Redesigning a nanobody against an SgcJ/EcaC family oxidoreductase

The starting design is a nanobody modelled against an SgcJ/EcaC family oxidoreductase from an Actinomycetes bacterium, which it meets mainly through CDR2. Residues are numbered sequentially along each chain, not by an antibody scheme.

Target: MTVAEVDAVAQAFHDGVANRDAAGLASLYAENGRFLPAGMEPCEGRTEIQSAMQQLLDMGARSLDVEPLDVREAGDMTIEYGRYTLGIEPEGGEAMTEIGKYVVVHEAQQDGSTKIVLDIFNSNTPAG

Starting design: EVQLVESGGGLVQAGGSLRLSCVASGIDLSKNPLAWYRQPPGNERDWVATIFLGFKIYADSVKGRFTVSRDNAKNTLYLQMNSLEPEDTATYYCWDKTNEIWGQGTLVTVSS

This is the structural model for those sequences.
Amino acid sequence: MTVAEVDAVAQAFHDGVANRDAAGLASLYAENGRFLPAGMEPCEGRTEIQSAMQQLLDMGARSLDVEPLDVREAGDMTIEYGRYTLGIEPEGGEAMTEIGKYVVVHEAQQDGSTKIVLDIFNSNTPAG
Amino acid sequence: EVQLVESGGGLVQAGGSLRLSCVASGIDLSKNPLAWYRQPPGNERDWVATIFLGFKIYADSVKGRFTVSRDNAKNTLYLQMNSLEPEDTATYYCWDKTNEIWGQGTLVTVSS
């Protein structure tokens, strides 16, 4: 992927959260993609990922900034390490910010698009 | 039938600690967004803490003193409450966002 293509995906995450578009967020992933939150089993496939994105929005996510920090190509794959900043306003609570890091693997698809096949992330906030 | 049952409340002196538990029956909590709320006497329910998608978030009034956690093997949500203050006196409720169900509550009284 080019730098412009990586930045376009980062913008799509930002816009998907801002527009409360769980289906749009899930569409960034391959049909067989995996979304790997800490402390739970993987979300496997676009349907489960859309459900997880809807949970994120329902729990008060209002903004998501994605900052790619290192991008490496390996054949059909692009490996991306970066930082995220998630703005959350929980029901009945005050606005807050969660900062963390991720590793995402993009894979070229047969139709010429590029989709996320693996997404692992975790918060920089101590687990407790 | 799906139920959430809180326990671990009681009378504690200021500066003390309690651990609340919320055990589910009839559902698996492991992927659900879960929260603790509290209702002080004569007041509305206030949000305390939430755990979802690997995130743990807290109301400012409890940050640094309270820790939310889950044990998926026991189907249980926890709230560890340290450095308790009289203002923490309330009935504490767990909530499962996915199924939109509340527990019956457990009373915490913090004496000065």
């Amino acid at each position: 992927m080019t730098v412009a293509e990586v930045d376009a995906v980062a913008q799509a995450f930002h816009d998907g959260v801002a527009n409360r578009d769980a289906a749009g967020l899930a569409s960034l992933y391959a049909e067989n993609g995996r979304f790997l939150p800490a402390g739970m089993e993987p979300c496997e496939g676009r349907t489960e990922i859309q459900s997880a994105m809807q949970q994120l929005l329902d729990m008060g996510a209002r903004s998501l900034d994605v900052e790619p920090l290192d991008v490496r190509e390996a054949g059909d794959m692009t490996i991306e390490y970066g930082r995220y900043t998630l703005g959350i306003e929980p029901e009945g609570g005050e606005a807050m910010t969660e900062i963390g890091k991720y590793v995402v693997v993009h894979e070229a698809q047969q139709d010429g698009s590029t989709k996320i096949v693996l997404d692992i992330f975790n918060s920089n906030t101590p687990a407790g | 039938e799906v139920q959430l049952v809180e326990s671990g409340g009681g009378l504690v002196q200021a500066g003390g600690s309690l651990r609340l538990s919320c055990v589910a029956s009839g559902i698996d909590l492991s992927k659900n967004p879960l929260a603790w709320y509290r209702q002080p006497p004569g007041n509305e329910r206030d949000w305390v803490a939430t755990i979802f998608l690997g995130f743990k978030i807290y109301a400012d009034s409890v940050k640094g003193r309270f820790t939310v956690s889950r044990d998926n093997a026991k189907n249980t949500l926890y709230l560890q409450m340290n450095s308790l203050e009289p203002e923490d006196t309330a009935t504490y409720y767990c909530w499962d966002k996915t199924n939109e169900i509340w527990g019956q509550g457990t009373l915490v009284t913090v004496s000065s």

The binder's F52, L53, F55 and I57 cover a largely hydrophobic patch that includes target M40, L56, M59, I88 and F121. In CDR1, K31 lies against target M40 and E41, while framework W47 rests on target P90. All structures and outcomes here are a model's predictions, and none has been checked by experiment. Each mutant is built on and compared with the template, the best design so far, and every replacement is in the binder.

L53M changes a CDR2 leucine that touches target P37, M40 and L56. It is predicted to be helpful, and the mutant becomes the template. Methionine keeps those neighbours and adds target F35 and A52, although binder K56 loses a hydrogen bond. The longer, more flexible chain probably fills this hydrophobic site better.

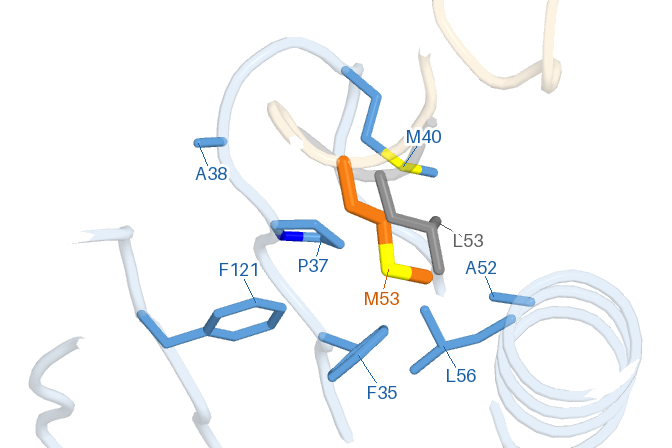
L53M among target F35, P37, M40, A52 and L56, with the old side chain gray, the new one orange and target residues blue. Here and below, any dashes link polar atoms that lie close in one sampled model; some don't hold up in repeat predictions, and the text doesn't count them.

In CDR3, T98K replaces a threonine hydrogen-bonded to target Q55. The replacement is predicted to be harmless but brings no gain, so it is not kept. Lysine only grazes target S51 and Q55, suggesting that the bond is dispensable.

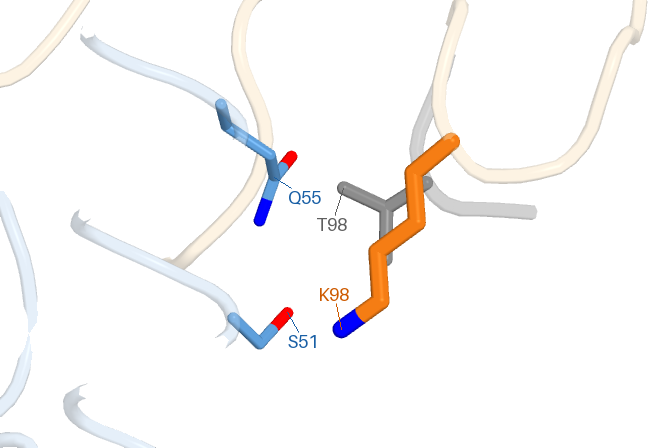
T98K beside target S51 and Q55.

S30G removes a CDR1 side chain in faint contact with target G39, M40 and E41. This is expected to make little difference, and the template stands. Glycine's contact is just as faint, so the serine apparently contributes little.

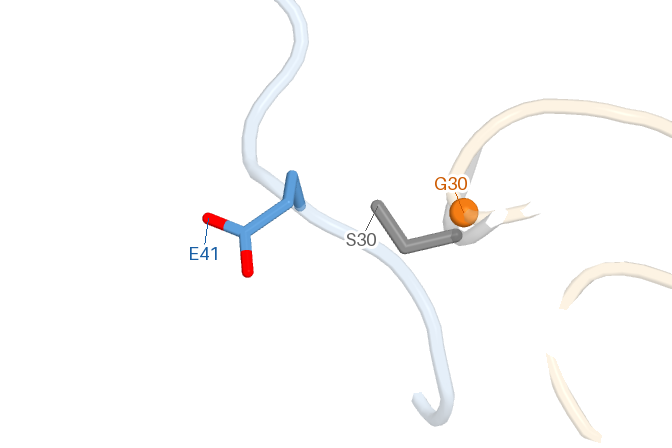
S30G near target E41.

F52I/G54W/A59G alters CDR2, where F52 lies against target M40, Q55, L56 and M59, G54 shares a backbone hydrogen bond with target A38, and A59 skims target G92 and G93. The combination is expected to hurt badly and is dropped. Isoleucine retains only target Q55 and M59, and glycine makes no lasting contact. Tryptophan reaches target F35, P37, L56, E98 and F121, but the A38 bond disappears and the nanobody shifts. The large ring may crowd a patch already occupied, though no replacement can be blamed alone.

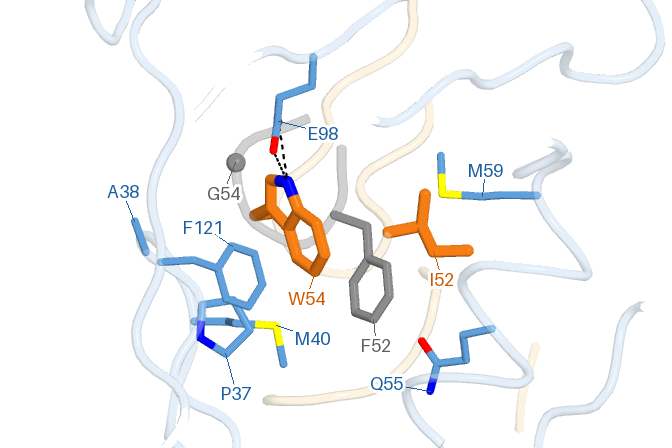
G54W and F52I with target P37, A38, Q55, M59, E98 and F121.

S30D/P33L/K97R spans CDR1 and CDR3. Binder P33 rests on target Q55, while S30 only brushes the target loop around M40, and K97 target D58. This mutant is expected to help and becomes the template. Aspartate settles against target M40 and hydrogen-bonds to the backbone of target E41. Leucine touches target Q55, D58 and M59 and bonds to Q55 through its backbone, plausibly using the amide hydrogen that proline lacks. Arginine forms a salt bridge with target D58, and binder K31 gains contacts too. Any of these could contribute.

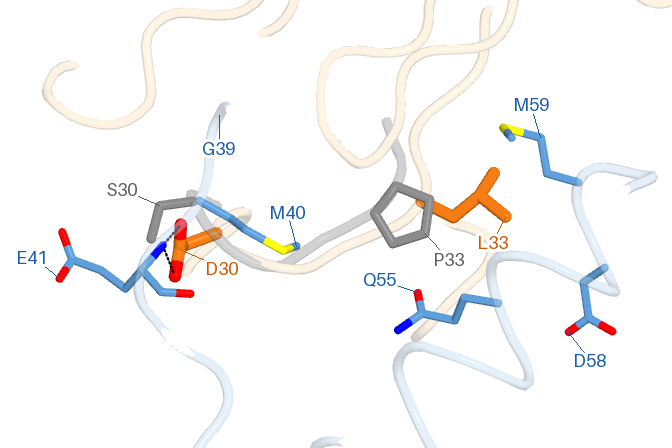
S30D and P33L with target M40, E41, Q55, D58 and M59.

Next, T50I/G54D/R97K changes residues that respectively touch target M59, bond to target A38 and pair with target D58. The result is predicted to be harmful and is not adopted. All those interactions survive, and aspartate adds a hydrogen bond to the backbone of target S123. Binder F52 and M53 exchange some neighbours, but the contacts do not clearly explain the setback.

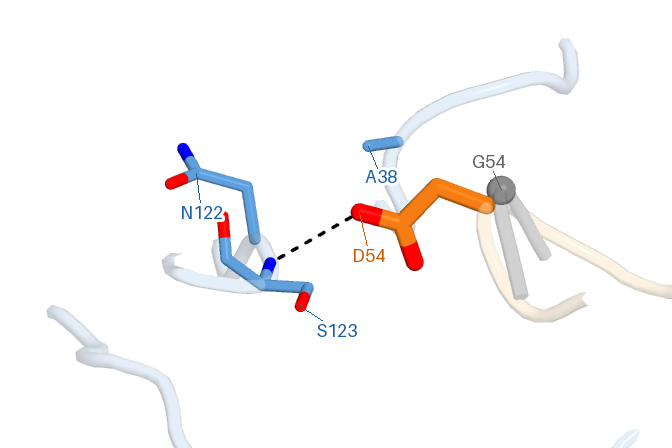
G54D beside target A38, N122 and S123.

I57V shortens a CDR2 side chain surrounded by target M59, I88, P90 and M96. The predicted effect is neutral, and isoleucine stays. Valine reaches the same residues, so a slightly smaller branched group seems sufficient.

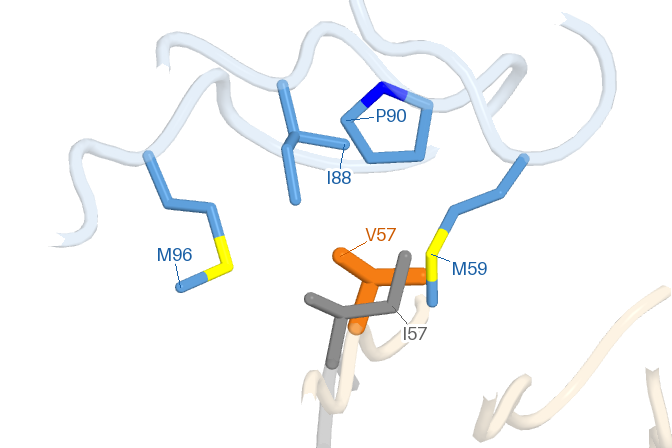
I57V among target M59, I88, P90 and M96.

F55I removes a CDR2 ring that contacts target L56, M59, L86, E98 and F121. It is predicted to be harmless, without displacing the template. Isoleucine touches target M59, I88 and E98, and binder M53 picks up target F121, which may partly compensate for the missing ring.

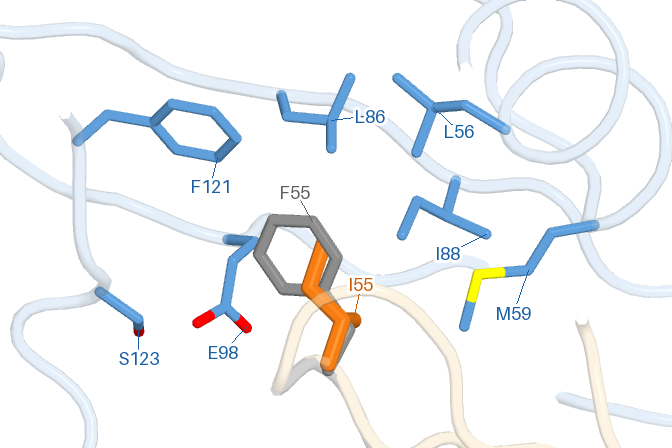
F55I with target L56, M59, L86, I88, E98 and F121.

N32L/F52N/F55Y changes that same ring, along with N32, which grazes target Q55, and F52, which covers target M40, Q55, L56 and M59. Together they are expected to hurt, and none is retained. Leucine remains peripheral, and tyrosine keeps the ring's contacts while bonding to target Y84. Asparagine offers only a hydrogen bond to target Q55, and binder R97 loses its salt bridge. Lost hydrophobic contact at binder position 52 is a likely cause, though it is not tested separately.

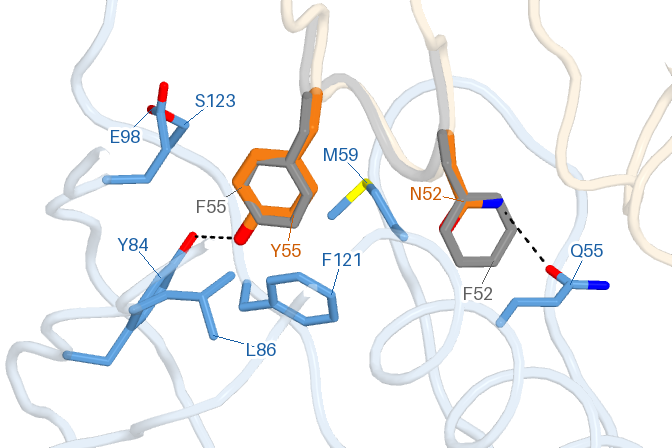
F55Y and F52N with target Q55, M59, Y84, L86 and F121.

T98K is now made on the template carrying S30D/P33L/K97R, where the threonine both leans on and hydrogen-bonds to target Q55. Here it is predicted to be helpful and is carried forward. Lysine again only skims target S51 and Q55, while binder F52 gains contact with target A52, and binder D60 with target G93. The lysine's own contacts do not explain the gain, but the differing outcomes suggest that a replacement's value can depend on its background.

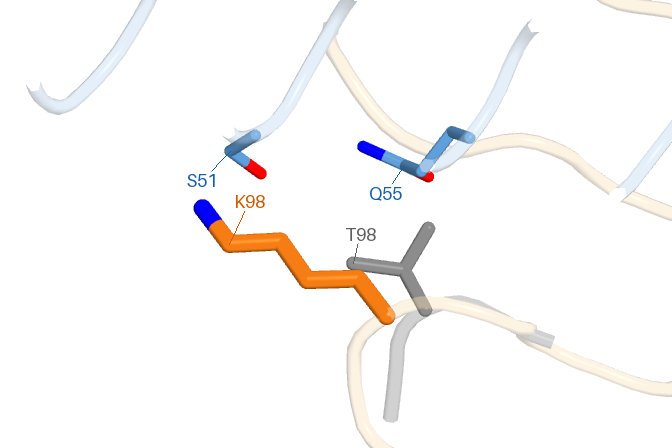
T98K with target S51 and Q55.

F55I is also repeated, with the ring still against target L56, M59, L86, E98 and F121. It is expected neither to help nor to hurt, and phenylalanine remains. Isoleucine again meets target M59, I88 and E98, supporting the idea that this position need not be aromatic.

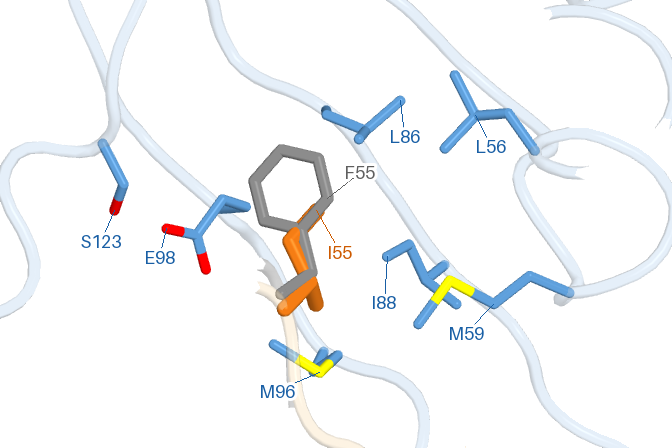
F55I among target L56, M59, L86, I88 and E98.

K31I replaces a CDR1 lysine that runs along target M40, E41 and C43, hydrogen-bonds with target P42 and Q55, and forms a salt bridge with target E48. The mutant is predicted to be harmful and is set aside. Isoleucine keeps only the contacts with target M40 and E41, probably because it lacks both the reach and the charged tip that this site suits.

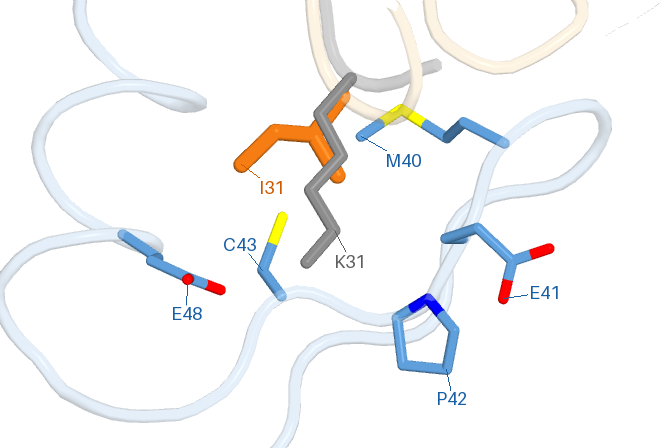
K31I with target M40, E41, P42, C43 and E48.

F55L puts leucine in place of the ring lying among target L56, M59, L86, E98 and F121. Little change is expected, and the template holds. Leucine contacts just target M59 and E98, so the ring's wider reach appears to add little overall.

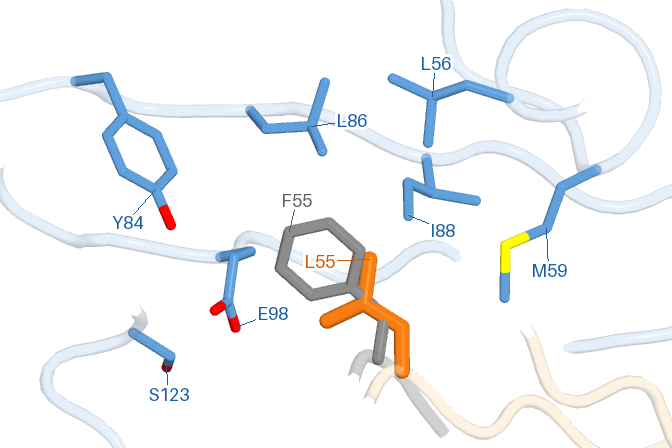
F55L with target L56, M59, Y84, L86 and E98.

L33Y enlarges a CDR1 residue that touches target Q55 and M59 and bonds to Q55 through its backbone. This is expected to hurt, so leucine stays. Tyrosine preserves the same interactions, leaving the result unexplained by contacts, although its bulk may fit less comfortably.

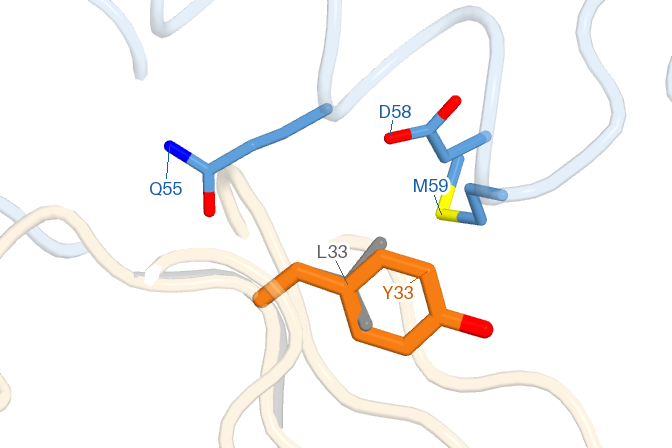
L33Y beside target Q55, D58 and M59.

D30N removes the charge from a residue that sits against target M40 and E41 and bonds to the E41 backbone. It is predicted to be harmless, with no advantage, and is not kept. Asparagine makes the same contacts, implying that the negative charge is unnecessary.

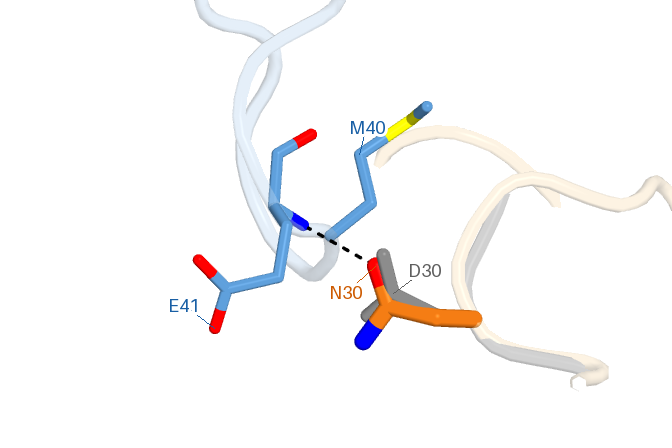
D30N beside target M40 and E41.

G54E adds a side chain to a glycine that, in this template, only brushes target A38. The outcome is predicted to be neutral, and glycine remains. Glutamate contacts target A38, N122 and S123, with hydrogen bonds to the backbones of A38 and S123. Losses elsewhere may offset this, as binder M53 leaves target A52 and binder N72 loses its bond to target G39.

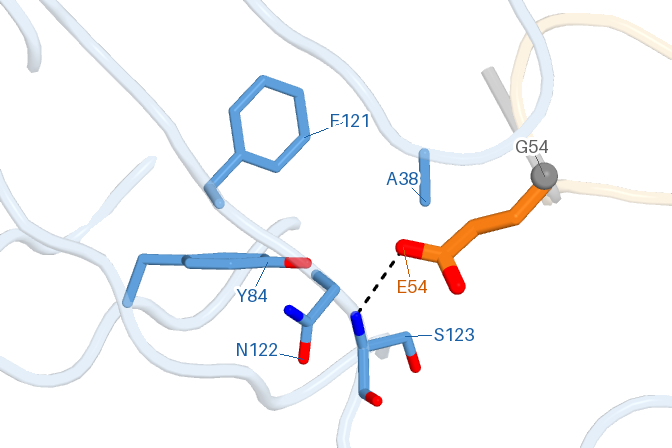
G54E with target A38, N122 and S123.

The best design carries S30D/P33L/L53M/K97R/T98K. It is predicted to be far better than the start, and its interface is modelled with confidence.

Final design: EVQLVESGGGLVQAGGSLRLSCVASGIDLDKNLLAWYRQPPGNERDWVATIFMGFKIYADSVKGRFTVSRDNAKNTLYLQMNSLEPEDTATYYCWDRKNEIWGQGTLVTVSS

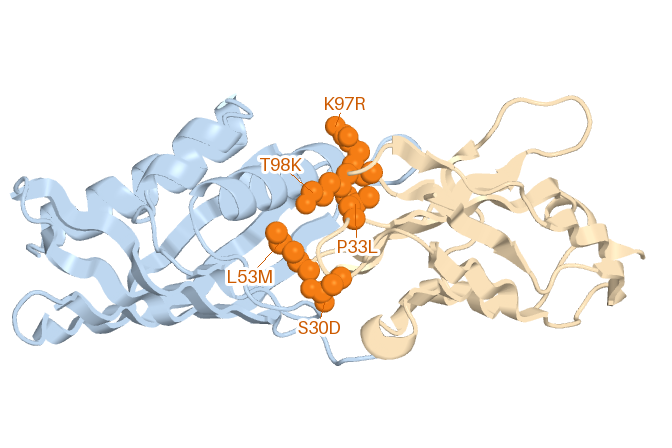
The final complex, with the target pale blue, the binder pale orange and side chains that differ from the start as orange spheres.

Against this target, the predictions favor a hydrophobic CDR2 bordered by polar contacts. Binder F52 and M53 cover the surface around target F35, P37, M40 and L56, with methionine preferred to leucine at 53. Binder position 55 accepts phenylalanine, isoleucine or leucine, and 57 accepts isoleucine or valine. In CDR1, they favor a long, positive side chain at 31, facing target E48, and leucine over tyrosine at 33, while aspartate and asparagine serve equally at 30. In CDR3, the favored design has R97 paired with target D58, a replacement never assessed alone, and K98, whose benefit appears only in the later background.

The predictions argue against trading the binder's K31 for a short hydrophobic residue. More tentatively, since these replacements come only in combinations, they also discourage shrinking binder F52 or placing tryptophan or aspartate at binder position 54.